The target is a TF-B3 domain-containing protein from Acereae, possibly just one domain of it. The site combines strand, helix and loop residues, and the binder is an antibody Fv. Every structure here is modeled, so read each effect on binding as a prediction rather than a measurement.

Target sequence: MEIFSKFLTETDIKARLTVPTHALMHFNMPVGDNNVELFPRDSDGNEWRFRCYTRPNGHPKPAFTTGWLDFVRVKGLQIGDQVTFSNEDEAGVVPQYRIRATRTITLFGEQHVIDLPQQFAPNA

Starting design: VH: EVQLVQSGAEVKKPGSSVKVSCKASGYTYFSLIISWVRQAPGQGLEWMGEIDATYGSTYYAQKFQGRVTITADESTSTAYMELSSLRSEDTAVYYCAREPGIELLSKLYWGQGTLVTVSS VL: NFMLTQPHSVSESPGKTVTISCTRSSGSIGRSYVQWYQQRPGSAPTTVIYRNNRRPSGVPDRFSGSIDSSSNSASLTISGLKTEDEADYYCQSRDSSGTIKVFGGGTKLTVL

The predicted pose of the binder on its target:
């Protein structure tokens, strides 16, 4: 099910994805460690690698660092776009993380949420 | 394609330092993790550490903590590994290797290797 | 802080199938991806399997990888063995934080 959802800020687009602290309980962060790797699939079926970093011995302030800016570039994310991070296998031993990137558009005075497709093929 | 090109072979005296370079070409994406791995003659592969070039984050194997420094220059797409207080058992081929950040960049590349010989 | 244990050597005839094991000493094998590298004499290693069971472009589909949680091990399987498969093979995984890499001791594959 959904772990978190947020609208992207300038920091999220330019540096790293700030992640709500409550999401950490879903990532199996080892006790005493401040990094964990996550491998979500996007709506196009591509698997991503994100490192989730949190501060040692202080305010947690978790963030997706490594891998995040490639996601921003490939999806063409902008300030105000929405990212939803979820686990589709609640009963399974191995999480099946999903990441969904969406944009709200207005057509004929009505709001519609669209999925953002891959904007670039990073390699042939 | 993506290539990792390392600096040439070096002969060093015990107690000195060596700095090996690894230049990445043909690729400019953000999730460039460069690992350094060495192989002593007739021995297996030994991980020394890595750097995430975008964030400057470094992680070292405990065995090398305090003797190894890994850096990167994003403007030249070059990573460096410096090993200090050299001993004869540090004689090895030193490799750099790139990890992919996304599935579409699944090719994993190794540099050609740099022989470092430590002898008196 | 954990070890990956591989058999020192394995051998098999051309056309047959070989399996190389990689057993993790502590922590679950299934919580971190396993990579497999091939190294021919005098050459840099190349990746033949990443993320447990994925093949890089250009690696034949006779190379496959698997995980066995009950024995806490990974396996590299090479079917239809060719003489060019004769090499050293290394498994590699990361610690639970995802920041430290560990290589197995390596397996020399002989094709007789």

Numbering runs sequentially along each chain, not by an antibody scheme. In the starting design, which is the first lead, CDR-H1 meets the helix around target D70 and CDR-H2 lies against target T65 and T66. CDR-H3 follows the loop from target N46 to R49, while the light chain reaches target D33, N35, F39 and E47.

## Variant 1: heavy-chain L104G

Heavy-chain L104G, in CDR-H3, makes predicted binding stronger and becomes the current lead. Leucine rests against target N46 and P122, whereas glycine has no lasting contact. Elsewhere, heavy-chain I102 picks up target N46 and light-chain R54 gains a salt bridge to target E47, though heavy-chain Y29 loses its packing with target R73. A more flexible loop may let the neighbors settle better.

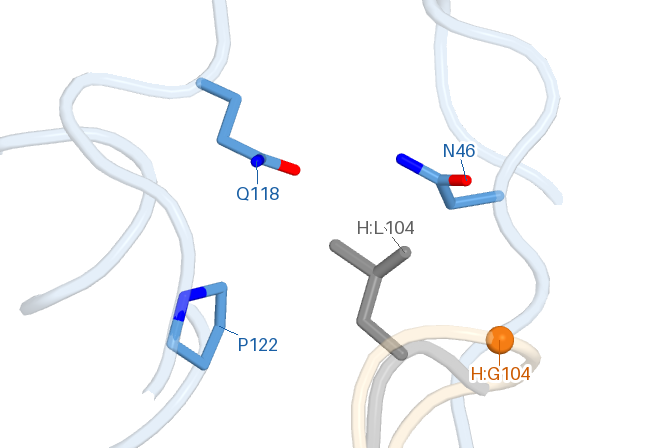
Heavy-chain L104G, with the old side chain in gray, the new residue in orange and target N46, Q118 and P122 in blue. These views use one predicted model apiece and draw its polar contacts as dashes; some don't hold up in repeat predictions, and the text doesn't count them.

## Variant 2: light-chain S32R

Light-chain S32R is predicted to be very damaging. This CDR-L1 serine has no consistent target contact, and the arginine variant cannot be placed reliably, so the contacts offer no explanation.

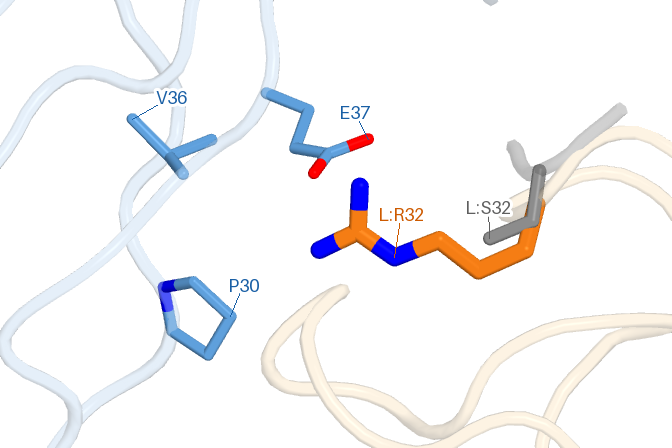
Light-chain S32R with target P30, V36 and E37.

## Variant 3: light-chain R54N

With light-chain R54N in CDR-L2, predicted binding is much weaker. Arginine pairs with target E47 despite lying near the positive target R41; asparagine engages neither. Heavy-chain I102 also leaves target N46, and light-chain R51 loses its hydrogen bond to the target E47 backbone. Removing a positive charge near this glutamate is a plausible cause.

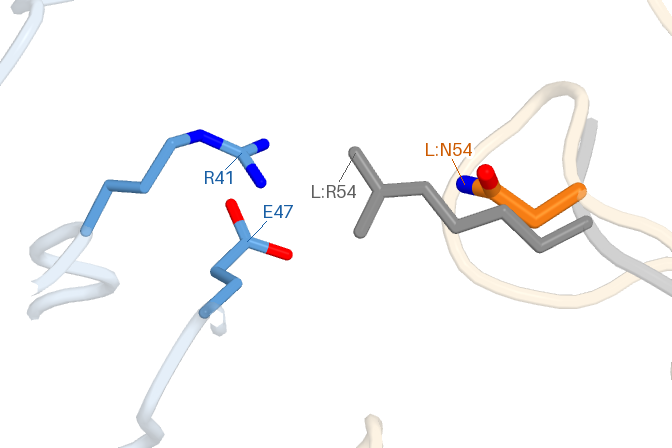
Light-chain R54N with target R41 and E47.

## Variant 4: heavy-chain Y55W

The CDR-H2 swap heavy-chain Y55W is predicted to be severely damaging. Tyrosine lies against target T65 and hydrogen-bonds to the backbone of target A15 and T65. The tryptophan variant has no dependable structure, but its larger ring lacks the hydroxyl that probably makes those bonds.

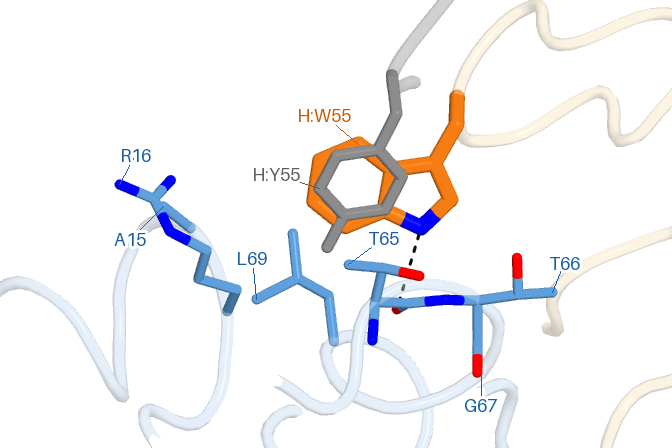
Heavy-chain Y55W with target A15, R16, T65 and nearby residues.

## Variant 5: heavy-chain S31L

Predicted binding is far weaker with heavy-chain S31L. In the current lead, this CDR-H1 serine hydrogen-bonds through its backbone to target D70. The leucine variant's placement is uncertain, so crowding of a small polar spot is only a possibility.

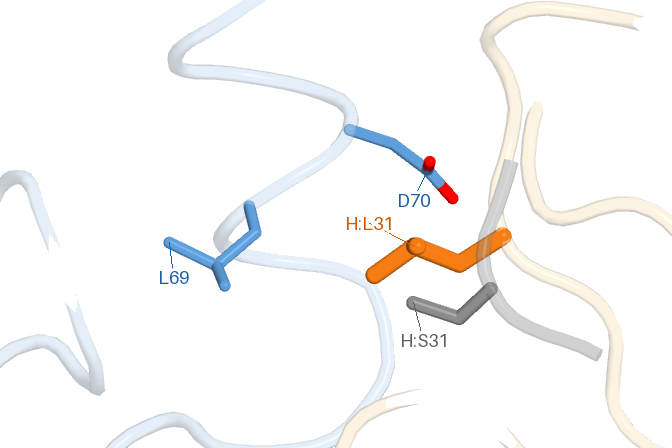
Heavy-chain S31L with target L69 and D70.

## Variant 6: light-chain R94S

Light-chain R94S, in CDR-L3, is predicted to be advantageous and joins heavy-chain L104G in the current lead. Arginine sits close to target R49 and R51, while serine makes no sustained contact, so the swap likely relieves charge repulsion. Light-chain S97 also gains a backbone-to-backbone hydrogen bond with target E37. The relief may be partial, since light-chain K101 now approaches target R51.

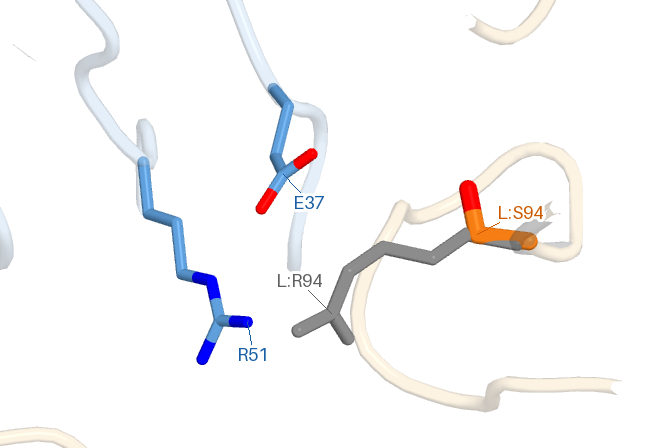
Light-chain R94S with target E37 and R51.

## Variant 7: heavy-chain Y55R

Heavy-chain Y55R gives weaker predicted binding. Arginine still touches target T65 and adds packing and a hydrogen bond with target Y53, but gives up tyrosine's bonds to the target backbone. CDR-H1 contacts around target D70 rearrange, and heavy-chain Y59 loses its hydrogen bond to target N35. The new contacts apparently repay only part of the loss.

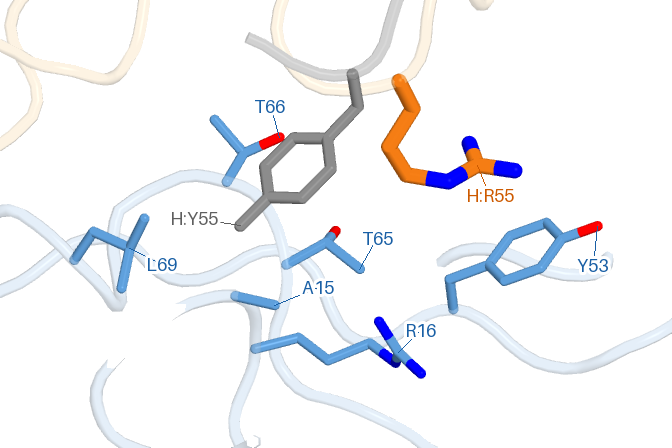
Heavy-chain Y55R with target A15, Y53, T65 and their neighbors.

## Variant 8: heavy-chain Y27A

Heavy-chain Y27A is predicted to be tolerated, with no clear gain, so the current lead keeps tyrosine. Either residue at this CDR-H1 position touches target N123, suggesting that the ring is dispensable. The salt bridge from light-chain R54 to target E47 disappears without evident cost.

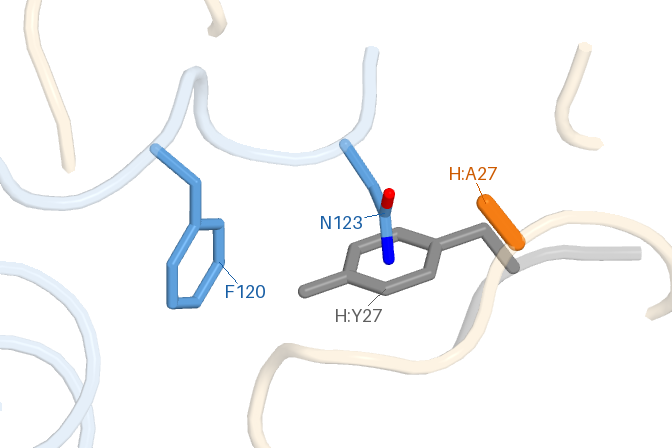
Heavy-chain Y27A with target F120 and N123.

## Variant 9: heavy-chain E103D

Shortening a CDR-H3 acid through heavy-chain E103D is predicted to be damaging. In the current lead, glutamate only grazes target N46 and E47, while aspartate packs against target E47 and bonds with it backbone to backbone. These apparently closer contacts do not account for the result.

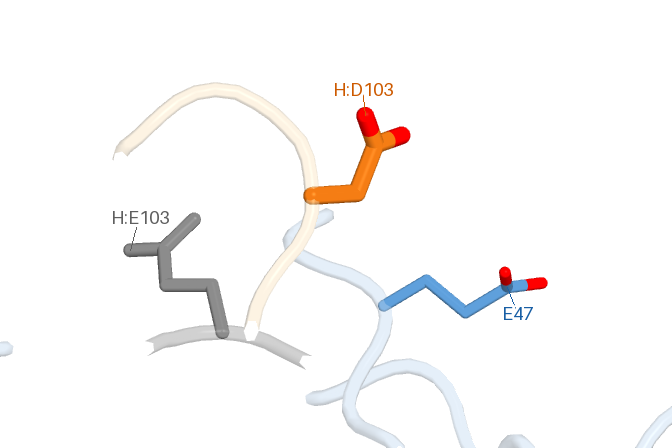
Heavy-chain E103D with target E47, the previous binder superimposed on the new pose.

## Variant 10: light-chain S97Y

For light-chain S97Y in CDR-L3, predicted binding is much weaker. Both residues keep the backbone hydrogen bond with target E37, but serine nestles against target D33 and N35, whereas tyrosine meets target P30. Light-chain S96 loses its own contact with that proline, and light-chain T99 parts from target N35. The ring seems to disturb a fit that suits small residues.

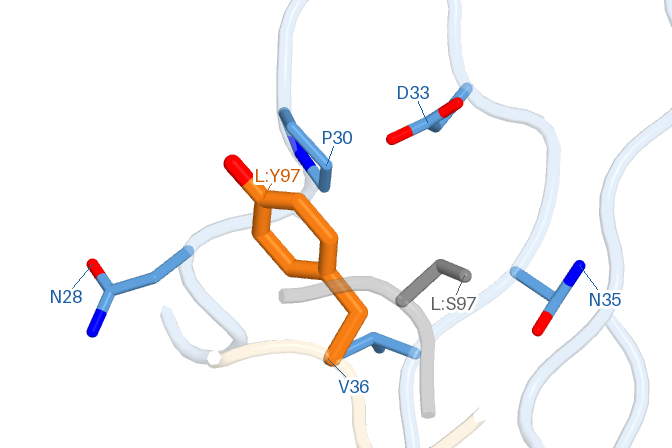
Light-chain S97Y with target N28, P30, D33, N35 and V36.

## Variant 11: heavy-chain G101T

Predicted binding is stronger with heavy-chain G101T, which is added to the current lead. The CDR-H3 glycine holds no stable contact in the preceding lead. Threonine forms a backbone-to-backbone hydrogen bond with target R49, touches target G67 and hydrogen-bonds to target D70. Light-chain R31 also gains a bond to the target N28 backbone. The branched side chain probably steadies the loop while offering a hydroxyl to the aspartate.

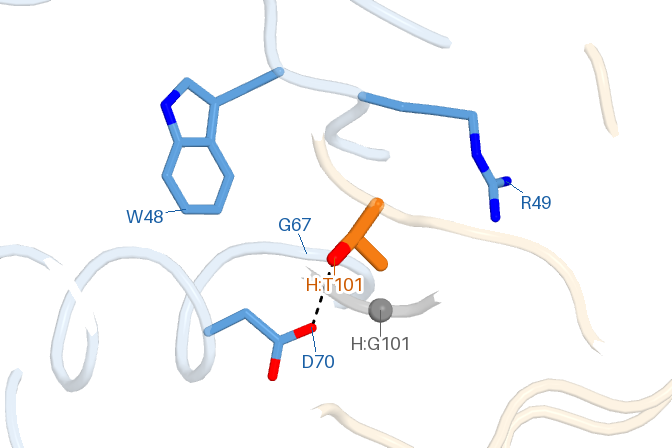
Heavy-chain G101T with target W48, R49, G67 and D70.

## Variant 12: light-chain R54K

Light-chain R54K leaves predicted binding essentially unchanged and is not carried forward. Lysine has neither arginine's salt bridge to target E47 nor its close approach to target R41. Asparagine also lacks these contacts yet fares far worse, so positive charge in this region may matter more than a fixed ion pair.

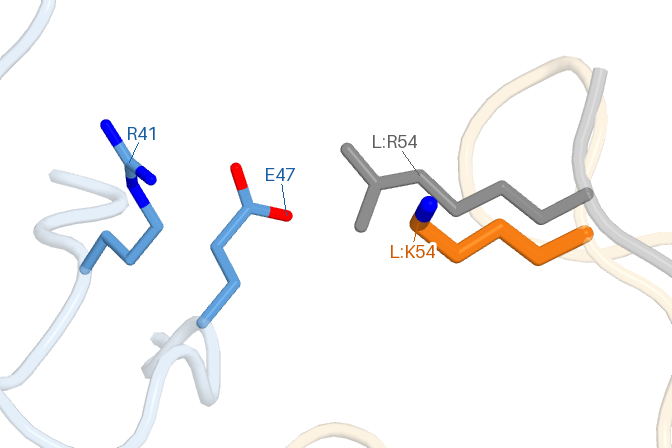
Light-chain R54K with target R41 and E47.

## Variant 13: heavy-chain Y55F

Heavy-chain Y55F is predicted to be highly damaging. Phenylalanine preserves the packing with target T65 but loses the hydrogen bonds to the backbone of target A15 and T65. Because only the hydroxyl is removed, this is the clearest sign that it anchors the position, a reading that also fits tryptophan and arginine.

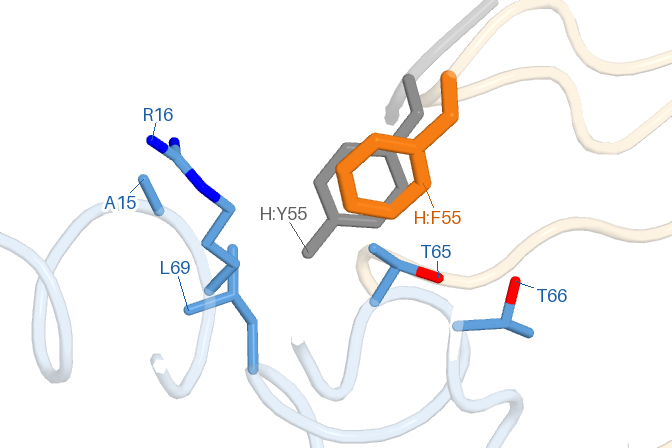
Heavy-chain Y55F with target A15, R16, T65, T66 and L69.

## Variant 14: heavy-chain Y29W

With heavy-chain Y29W in CDR-H1, predicted binding is weaker. Tryptophan retains the backbone hydrogen bond to target R73 and the packing with target R73 and F120, but misses target V74. Light-chain R31 also loses its bond to target N28. Tyrosine's shape may simply match this surface better.

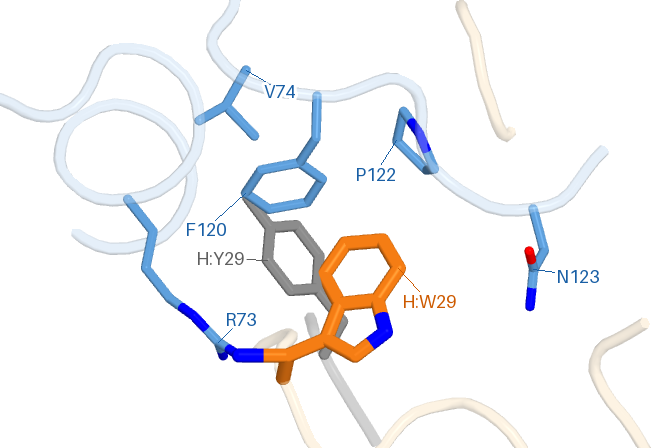
Heavy-chain Y29W with target R73, V74, F120, P122 and N123.

## The resulting design

The best design combines heavy-chain G101T/L104G with light-chain R94S. Its predicted binding is much stronger than that of the starting design, and its interface is modeled with confidence.

Final design: VH: EVQLVQSGAEVKKPGSSVKVSCKASGYTYFSLIISWVRQAPGQGLEWMGEIDATYGSTYYAQKFQGRVTITADESTSTAYMELSSLRSEDTAVYYCAREPTIEGLSKLYWGQGTLVTVSS VL: NFMLTQPHSVSESPGKTVTISCTRSSGSIGRSYVQWYQQRPGSAPTTVIYRNNRRPSGVPDRFSGSIDSSSNSASLTISGLKTEDEADYYCQSSDSSGTIKVFGGGTKLTVL

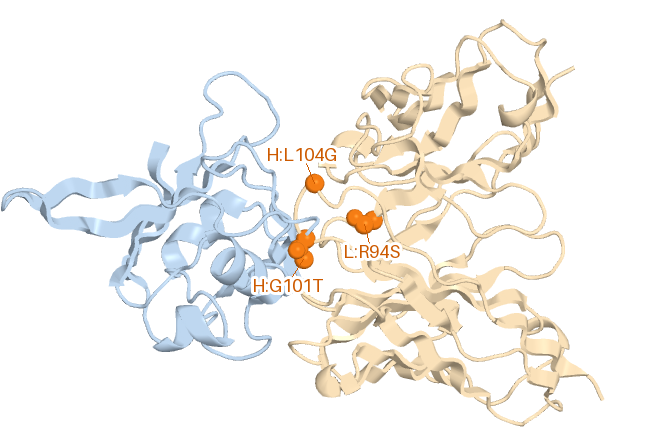
The final complex, with the target in pale blue, the binder in pale orange and the side chains that differ from the start as orange spheres.

On the heavy chain, the predictions favor Y55, whose hydroxyl reaches the backbone of target A15 and T65, and the small polar S31 and T101 beside target D70. They prefer tyrosine to tryptophan at heavy-chain position 29, against target R73, V74 and F120. In CDR-H3 they favor glycine at position 104 and glutamate at 103, which pairs with target R41 in the final model. Heavy-chain I102 against target W48 and P122, and the salt bridge from heavy-chain E50 to target R51, also support the modeled interface, though no variant tests them.

On the light chain, the predictions favor arginine or lysine at position 54 near target E47, a small neutral residue at 94, and serine at 97. They argue against arginine at light-chain position 94, where it faces target R49 and R51, against the bulky replacements tried at heavy-chain S31 and light-chain S32 and S97, and against giving up the hydroxyl of heavy-chain Y55.